A binder for this site on a PPOX class F420-dependent oxidoreductase faces a mixed chemical problem. Aromatic side chains offer surfaces to bury, but they lie among basic residues, hydroxyl groups and exposed backbone, whose polar atoms need partners once water is displaced. All structures and binding changes described here are predictions of a computational model, not experimental observations.

Target sequence: MNIPEIENNNELNQLKGGTHISIKTFRKSGEEASTPVWFLEENDKYYVCTGGSSFKVRRIRNNPKVEIAANDSGGGLKGEYFKGEARIMEKTKVDQIYGLFRKKYSSFRLWNFFANLGKKEEKKHLYLEITLK

Starting binder: SEEDLEDIDDLYEMFLQDLGEESPDERVAIVDGFQSLEAQGVSARLTRRQRRLIRRWARRFPRRTRRKARRILRRTR

Modelled complex:
């Protein structure tokens, strides 16, 4: 038992590093849907940038319960799902998170710009803050 | 169907978050194709080039994702 910190946080270590997580959201029926997304971790919370009118956001507005799992660069699931709750971040509070995404993903600024280009405000990208249970 | 719209949404976001080897011109064509799919579902009219480029892009992903892309593209015929 020479690595107690790792043992105590072994499950969550699956979510450290890497380029993607799989995020699971739930329909009103209870049926799940999942997809790989870019993510980052900061201060024990997880952040996702995604389209404002995306189906995952619609599901989260109805049911904020989510599950996230590590995903490899090839899109394959690399671990178990962890339960959490997602909330949509206020626009006044996203600047720091945007900056962190730019550091982690060198193309983030360019793709975020093109993804929002010509779109109505409601379809532009927004940020989810995920707190694990 | 609703499933098709959800798959289009997921594929488009996966493309936007991918740094593949597509040239700038190819990326613009793919984005236009996904935006058409986003707006019209499988009723979208995609050019042969757009279909080819999306299919080629999807090859870099696991089988499940490739199947989604093929299904969506087939239904736009």

The starting binder is a helical minibinder of 77 residues and serves as the first baseline. Each mutant is built on the baseline, the best design so far, and compared with it. Target residues are labelled as such, and all others belong to the binder.

## Mutant 1

D10→E + R27→A + V28→A alters the first two helices. D10 rests on target T35 and R27 on target W111, while V28 has no lasting contact. Consider the combined swaps, which tend to leave predicted binding about the same. E10 still reaches target T35, neither alanine holds a contact, and L19 leaves target S107. The lost contacts appear dispensable here, and the baseline stays.

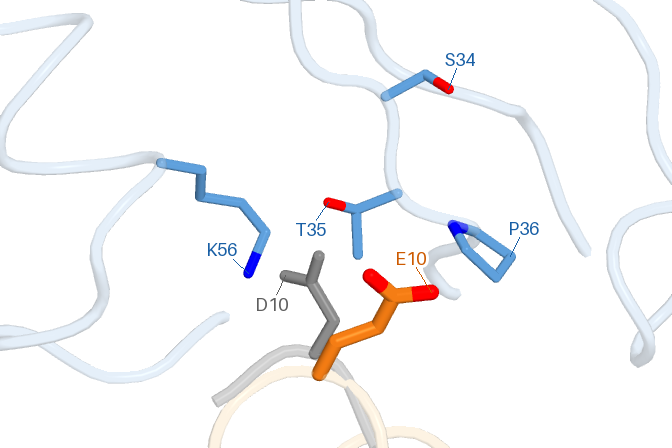
D10→E beside target S34, T35, P36 and K56, with the old side chain gray, the new one orange and target residues blue. These views use one predicted model apiece and draw its polar contacts as dashes; some don't hold up in repeat predictions, and the text doesn't count them.

## Mutant 2

D9→N + L16→V + L19→A changes helix 1. D9 lies against target S54 and F55, hydrogen-bonding to the latter's backbone; L16 meets target W111 and A115, and L19 meets target S107. If the binder is given these swaps, it is predicted to bind worse. The model cannot place it reliably. Shortening both leucines may remove useful nonpolar surface, although no swap is isolated.

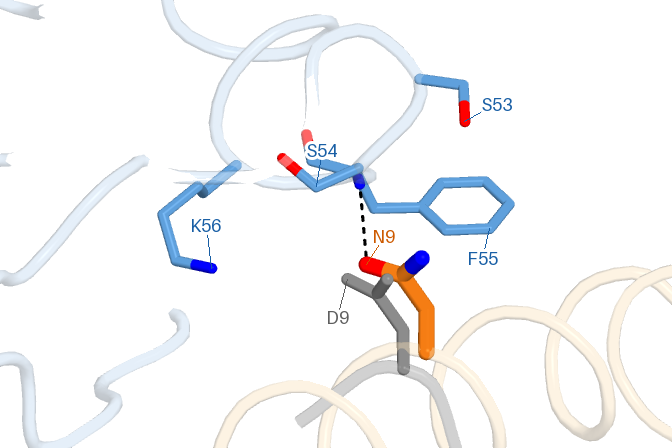
D9→N near target S53, S54, F55 and K56.

## Mutant 3

E6→F + L19→Y + P62→A spans helix 1 and a loop. E6 forms salt bridges with target R27 and R59 and lies against target F55. L19 touches target S107, and P62 covers target G74 and G75. The predicted effect is strongly unfavorable, with no dependable pose. Phenylalanine cannot pair with the arginines, which is one plausible cause among the three changes.

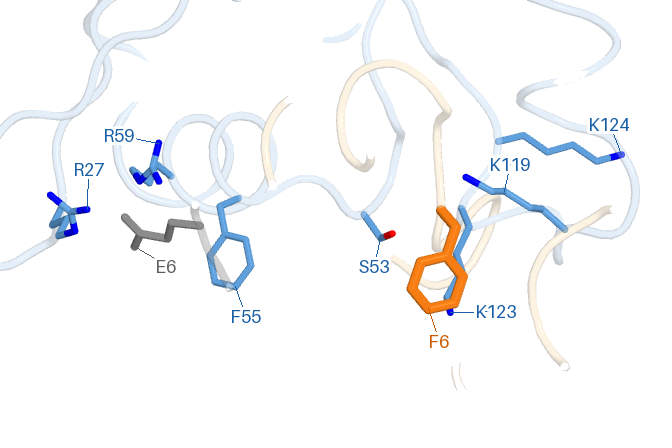
E6→F overlaid on the baseline pose, near target R27, F55 and R59.

## Mutant 4

Y12→D + E13→D + R27→E adds negative charge. Y12 grazes target K119, E13 hydrogen-bonds to target T50 and pairs with target K56, and the binder's R27 rests on target W111. Consider this set, which tends to worsen predicted binding. Its placement is uncertain, so the cause is unresolved, but extra acidity is evidently no guarantee of improvement near these lysines.

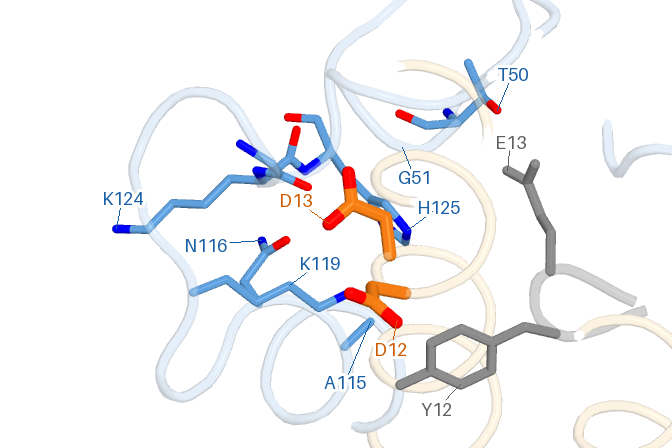
E13→D and Y12→D overlaid on the baseline pose, near target T50, G51 and K119.

## Mutant 5

D18→S replaces a helix 1 aspartate that only brushes target W38 and W111. If the binder is given this swap, it is expected to bind much better. S18 makes no persistent contact, while neighboring L19 moves from target S107 to target L110. Removing a charge beside the tryptophans may lower the cost of shedding water and let the leucine find a more hydrophobic partner. D18→S enters the baseline.

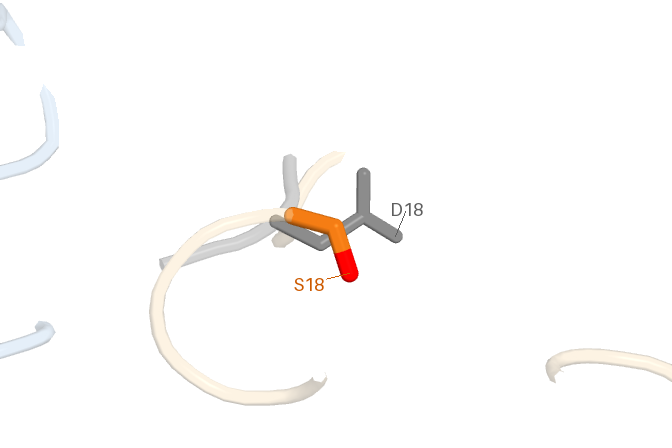
D18→S, with no target residue close enough to be drawn.

## Mutant 6

E2→G + E6→K + E38→R removes three acids. E2 and E6 touch target F55, E6 pairs with target R27 and R59, and E38 in helix 2 pairs with target K119. For predicted binding, the combination is highly unfavorable. No reliable complex emerges, plausibly because two attractions to basic target residues become repulsions.

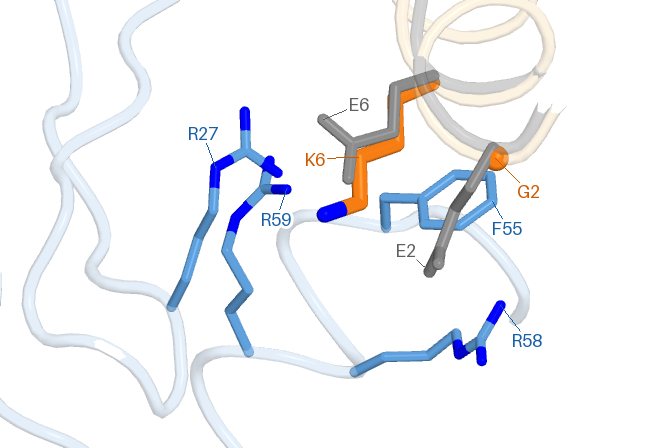
E6→K and E2→G overlaid on the baseline pose, near target R27, F55, R58 and R59.

## Mutant 7

D9→N + P62→D changes the aspartate against target S54 and F55 and the loop proline over target G74 and G75. Consider this pair, which tends to improve predicted binding. N9 only skims its site, but D62 forms a backbone-to-backbone hydrogen bond with target G74. R64 gains hydrogen bonds to target S34, Q17 gains one to target H20, and E38 loses its salt bridge. Unlike proline, aspartate has a backbone NH and may let the loop settle better, though its contribution is not isolated. Both swaps are carried forward.

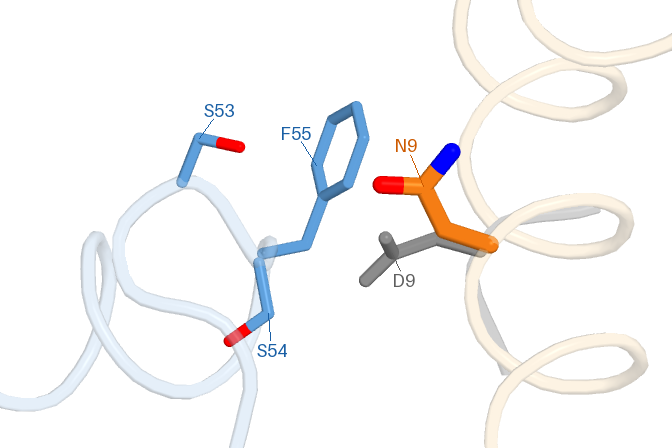
D9→N beside target S53, S54 and F55.

## Mutant 8

F61→M replaces a loop ring lying on target S73 and G74. If the binder is given methionine here, it is predicted to bind worse. M61 keeps only target G74, and although D62 gains target G76, R64 loses its bond to the backbone of target S34. A flat ring may cover this glycine-rich surface better than a flexible chain.

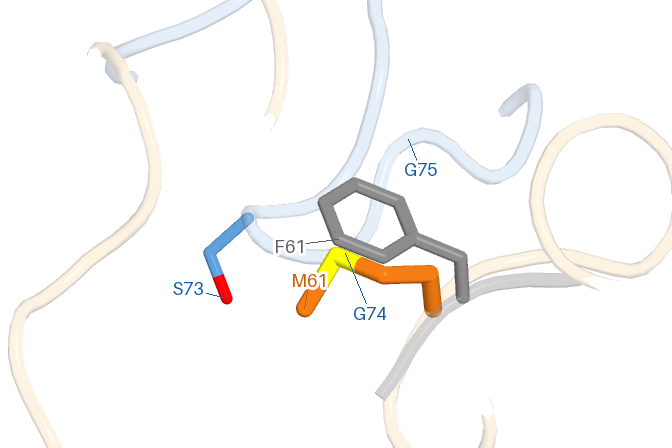
F61→M against target S73, G74 and G75.

## Mutant 9

Q35→H + E38→Q + R64→D involves helices 2 and 4. Q35 is in marginal contact with target F114 and L117, as E38 is with target K119, while R64 hydrogen-bonds to target S34. The modelled result is very unfavorable, and the pose is unresolved. Aspartate lacks arginine's reach and hydrogen-bond donors, but the other swaps may also contribute.

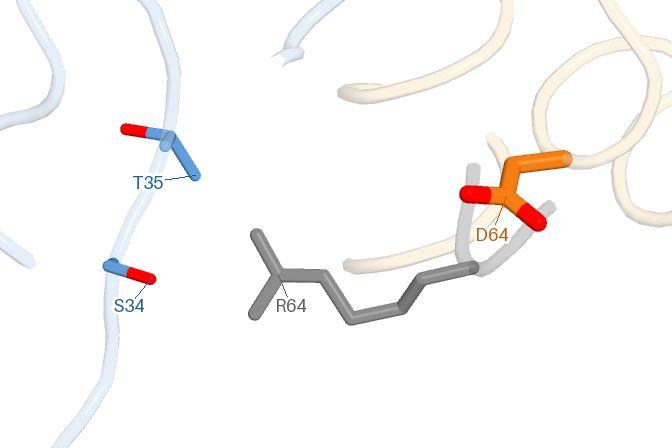
R64→D overlaid on the baseline pose, near target S34 and T35.

## Mutant 10

Q17→W + R60→Q + D62→Q alters helix 1, helix 3 and the following loop. Q17 hydrogen-bonds with target H20, W38 and C49 and nestles against target W38 and W111. R60 grazes target G74, to which D62 bonds through its backbone. Consider these swaps, which tend to worsen predicted binding greatly. The model finds no trustworthy placement; tryptophan may be too bulky for the glutamine's closely bonded position.

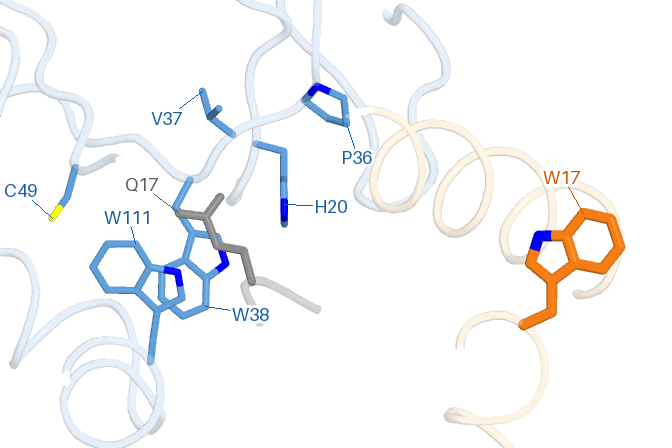
Q17→W near target H20, V37, W38, C49 and W111.

## Mutant 11

E2→K + F61→L changes the glutamate on target F55 and the ring on target S73 and G74. If the binder is given both, it is expected to bind worse. K2 still touches target F55, N9 gains target S54 and M14 gains target G74. However, L61 loses target S73, and R64 releases target S34. The resemblance to F61→M suggests that losing the ring matters, although the charge reversal may share the cost.

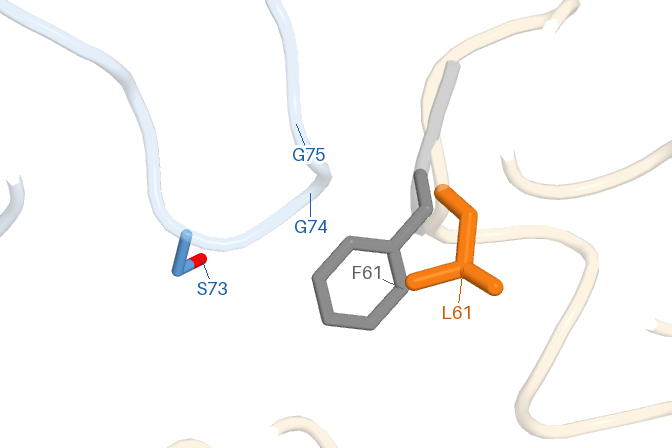
F61→L against target S73, G74 and G75.

## Mutant 12

E13→T shortens a helix 1 side chain that hydrogen-bonds to target T50 and G51 and forms a salt bridge with target K56. The prediction is markedly unfavorable, with no well-defined pose. In this baseline, which carries neutral N9, the glutamate's charge or reach appears important.

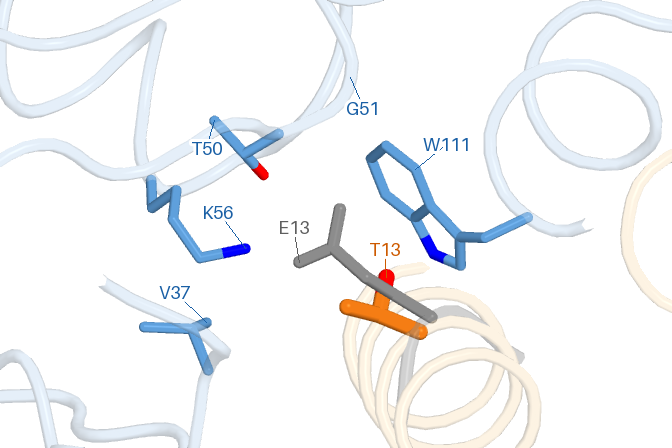
E13→T near target T50, G51 and K56.

## Mutant 13

N9→D + E13→T + E22→Y combines that swap with two others. N9 skims target S53, S54 and F55, E13 engages target T50, G51 and K56, and loop residue E22 has no regular partner. Consider the three together, which tend to improve predicted binding.

D9 regains its hold on target S54 and F55, including the hydrogen bond to the backbone, and T13 hydrogen-bonds to target K56. D10 bonds to target T35, L19 gains target F114, and the binder's R27 gains target L110. L16 leaves target W111, and Q17 gives up some backbone hydrogen bonding. Restoring an acid at position 9 may make the one at 13 dispensable. Y22 makes no lasting contact, but an indirect role cannot be excluded. All three swaps enter the baseline.

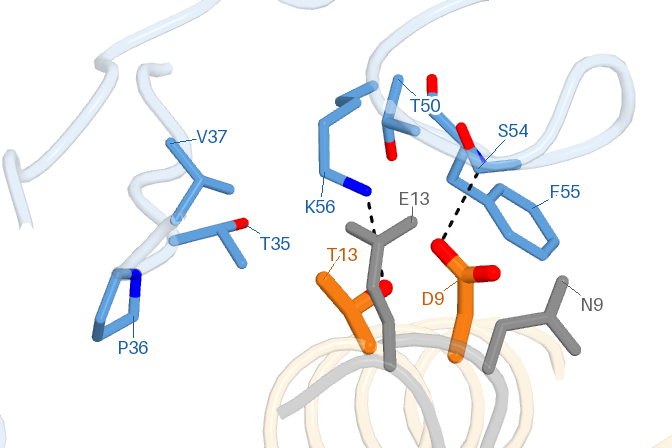
E13→T and N9→D near target T35, T50, S54, F55 and K56.

## Mutant 14

V31→Y enlarges a helix 2 residue that sits on target F114. If the binder is given tyrosine here, it is predicted to bind worse. Y31 touches both target F114 and target L117, but Q35 loses its hydrogen bond to the latter's backbone. The ring may crowd out a polar interaction worth more than the added surface.

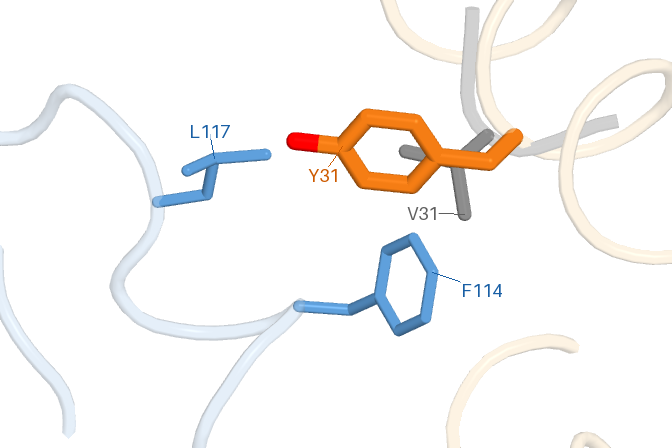
V31→Y beside target F114 and L117.

## Mutant 15

E6→R reverses the charge that pairs with target R27 and R59 beside target F55. The computed effect is strongly unfavorable. R6 still touches target F55, but the salt bridges vanish and the binder shifts. L5 leaves target F55, and D9 loses target S54 and its hydrogen bond. Repulsion between arginines probably dislodges this end of helix 1.

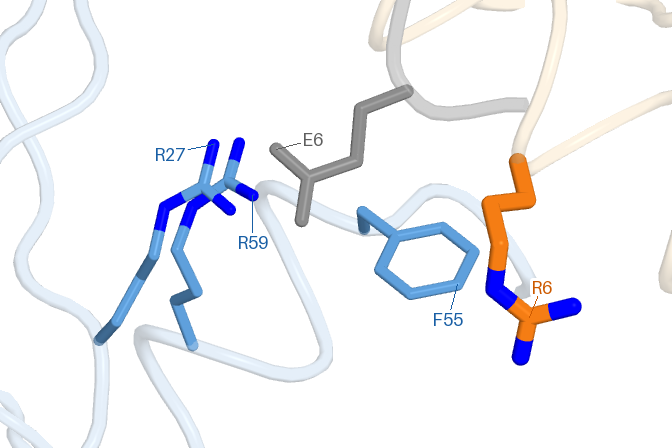
E6→R near target R27, F55 and R59.

## Mutant 16

L5→H + Q17→F + R27→K alters three contact residues. L5 lies on target F55, Q17 meets target V37 and W38 and bonds to the latter's backbone, and the binder's R27 covers target L110 and F114. Consider this combination, which tends to weaken predicted binding sharply. No convincing pose results. Phenylalanine's side chain cannot hydrogen-bond as glutamine's does, though the cause may be shared.

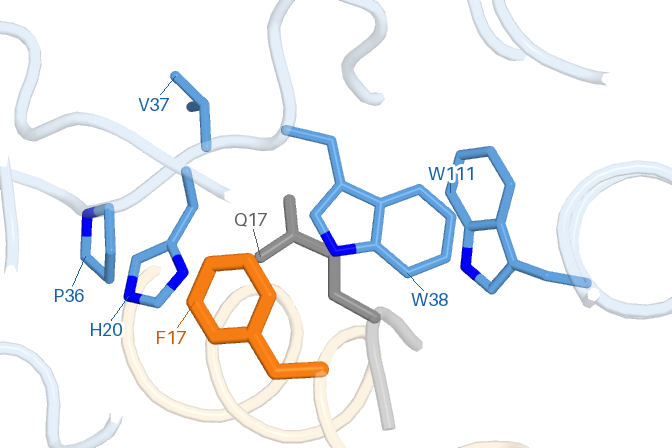
Q17→F near target H20, V37, W38 and W111.

## Mutant 17

Q17→M + E38→R + D62→Q changes the glutamine bonded to target W38, the glutamate again paired with target K119, and the aspartate on target G74 and G75. If the binder is given these swaps, it is expected to bind far worse. Its position is indeterminate. Methionine approximates glutamine's size without its amide, and arginine may repel the lysine; either could contribute.

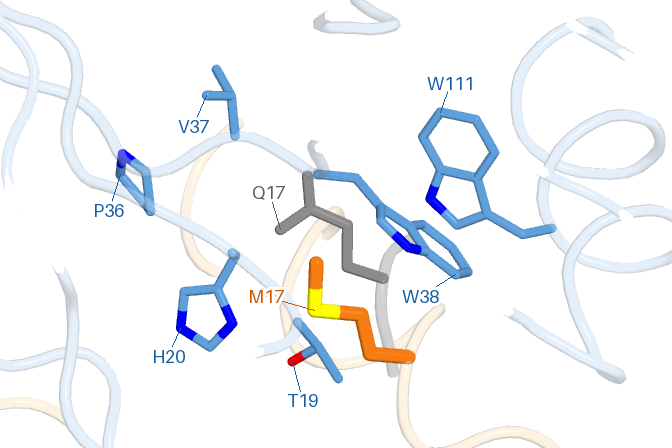
Q17→M near target H20, P36, V37 and W38.

## Mutant 18

D9→E + V31→F + F61→Y enlarges the residues that meet target S54 and F55, target F114, and target G74, respectively. For modelled binding, the set is very unfavorable, and no secure placement is found. Phenylalanine may crowd position 31 as tyrosine appears to, and glutamate may overshoot the aspartate's hydrogen bond.

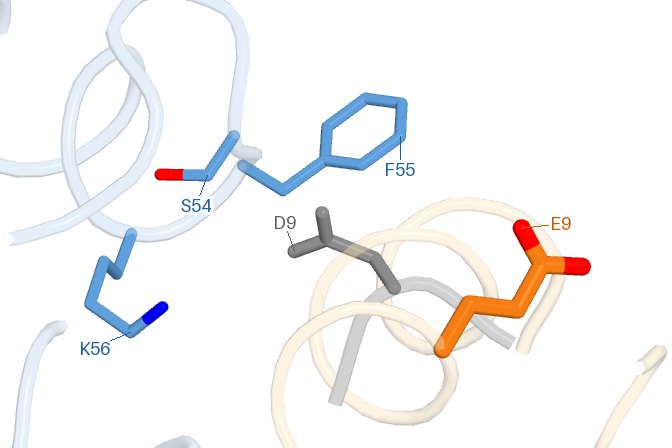
D9→E near target S54, F55 and K56.

## Mutant 19

L5→I + E38→H replaces the leucine on target F55 and the glutamate paired with target K119. Consider these two swaps, which tend to worsen predicted binding substantially. The pose is again uncertain. Histidine cannot keep the salt bridge, and isoleucine's branching may fit the helix less well, but their effects are not separated.

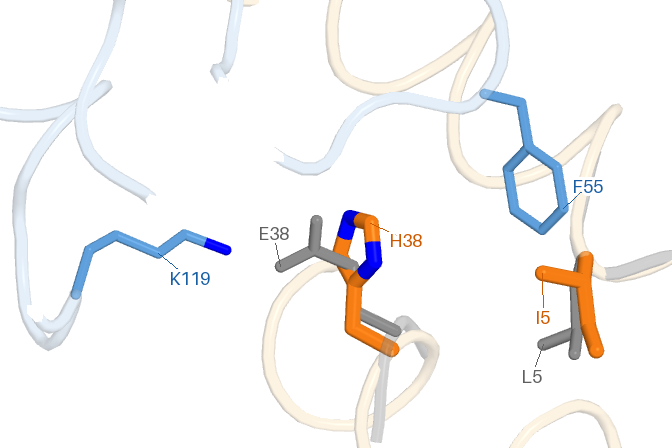
L5→I and E38→H overlaid on the baseline pose, near target F55 and K119.

## The resulting design

Mutant 13 is the best design overall, with a confidently modelled interface and much better predicted binding than the start. It carries E13→T + D18→S + E22→Y + P62→D, with position 9 returned to aspartate.

Final binder: SEEDLEDIDDLYTMFLQSLGEYSPDERVAIVDGFQSLEAQGVSARLTRRQRRLIRRWARRFDRRTRRKARRILRRTR

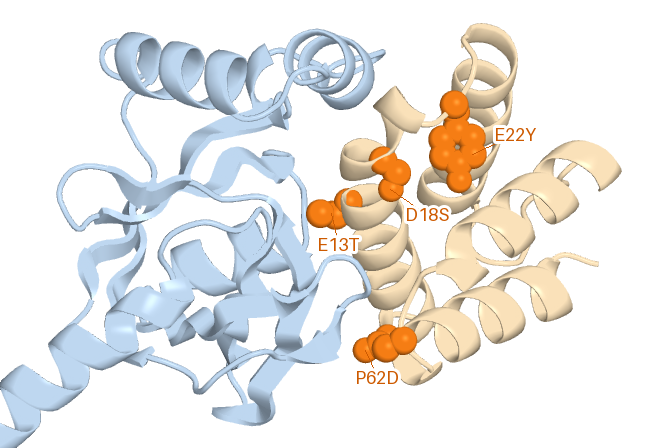
The final complex, with the target pale blue, the binder pale orange and side chains that differ from the start as orange spheres.

## What the predictions favor

At the target's basic patch, the predictions favor an acid at binder position 6, facing target R27 and R59, with L5 on target F55. Near target K56, they favor keeping an acid at position 9 or 13; threonine at 13 succeeds only alongside D9 and Y22. Glutamine at 17 bonds to the backbone of target W38, and glutamate at 38 pairs with target K119. Every mutant altering either is predicted to fare worse, although each also carries other swaps.

Across target L110, W111, F114 and A115, the favored surface comprises L16, L19, the binder's R27 and a compact V31, which leaves room for Q35 to bond to target L117. Serine is preferred to aspartate at nearby position 18. Over the target's glycines, the predictions favor phenylalanine at 61 and, less certainly, aspartate in place of proline at 62.

The changes to avoid, by these predictions, are positive charge facing the target's arginines, bulky rings at 31, and nonpolar replacements for Q17 that sacrifice its hydrogen bonding.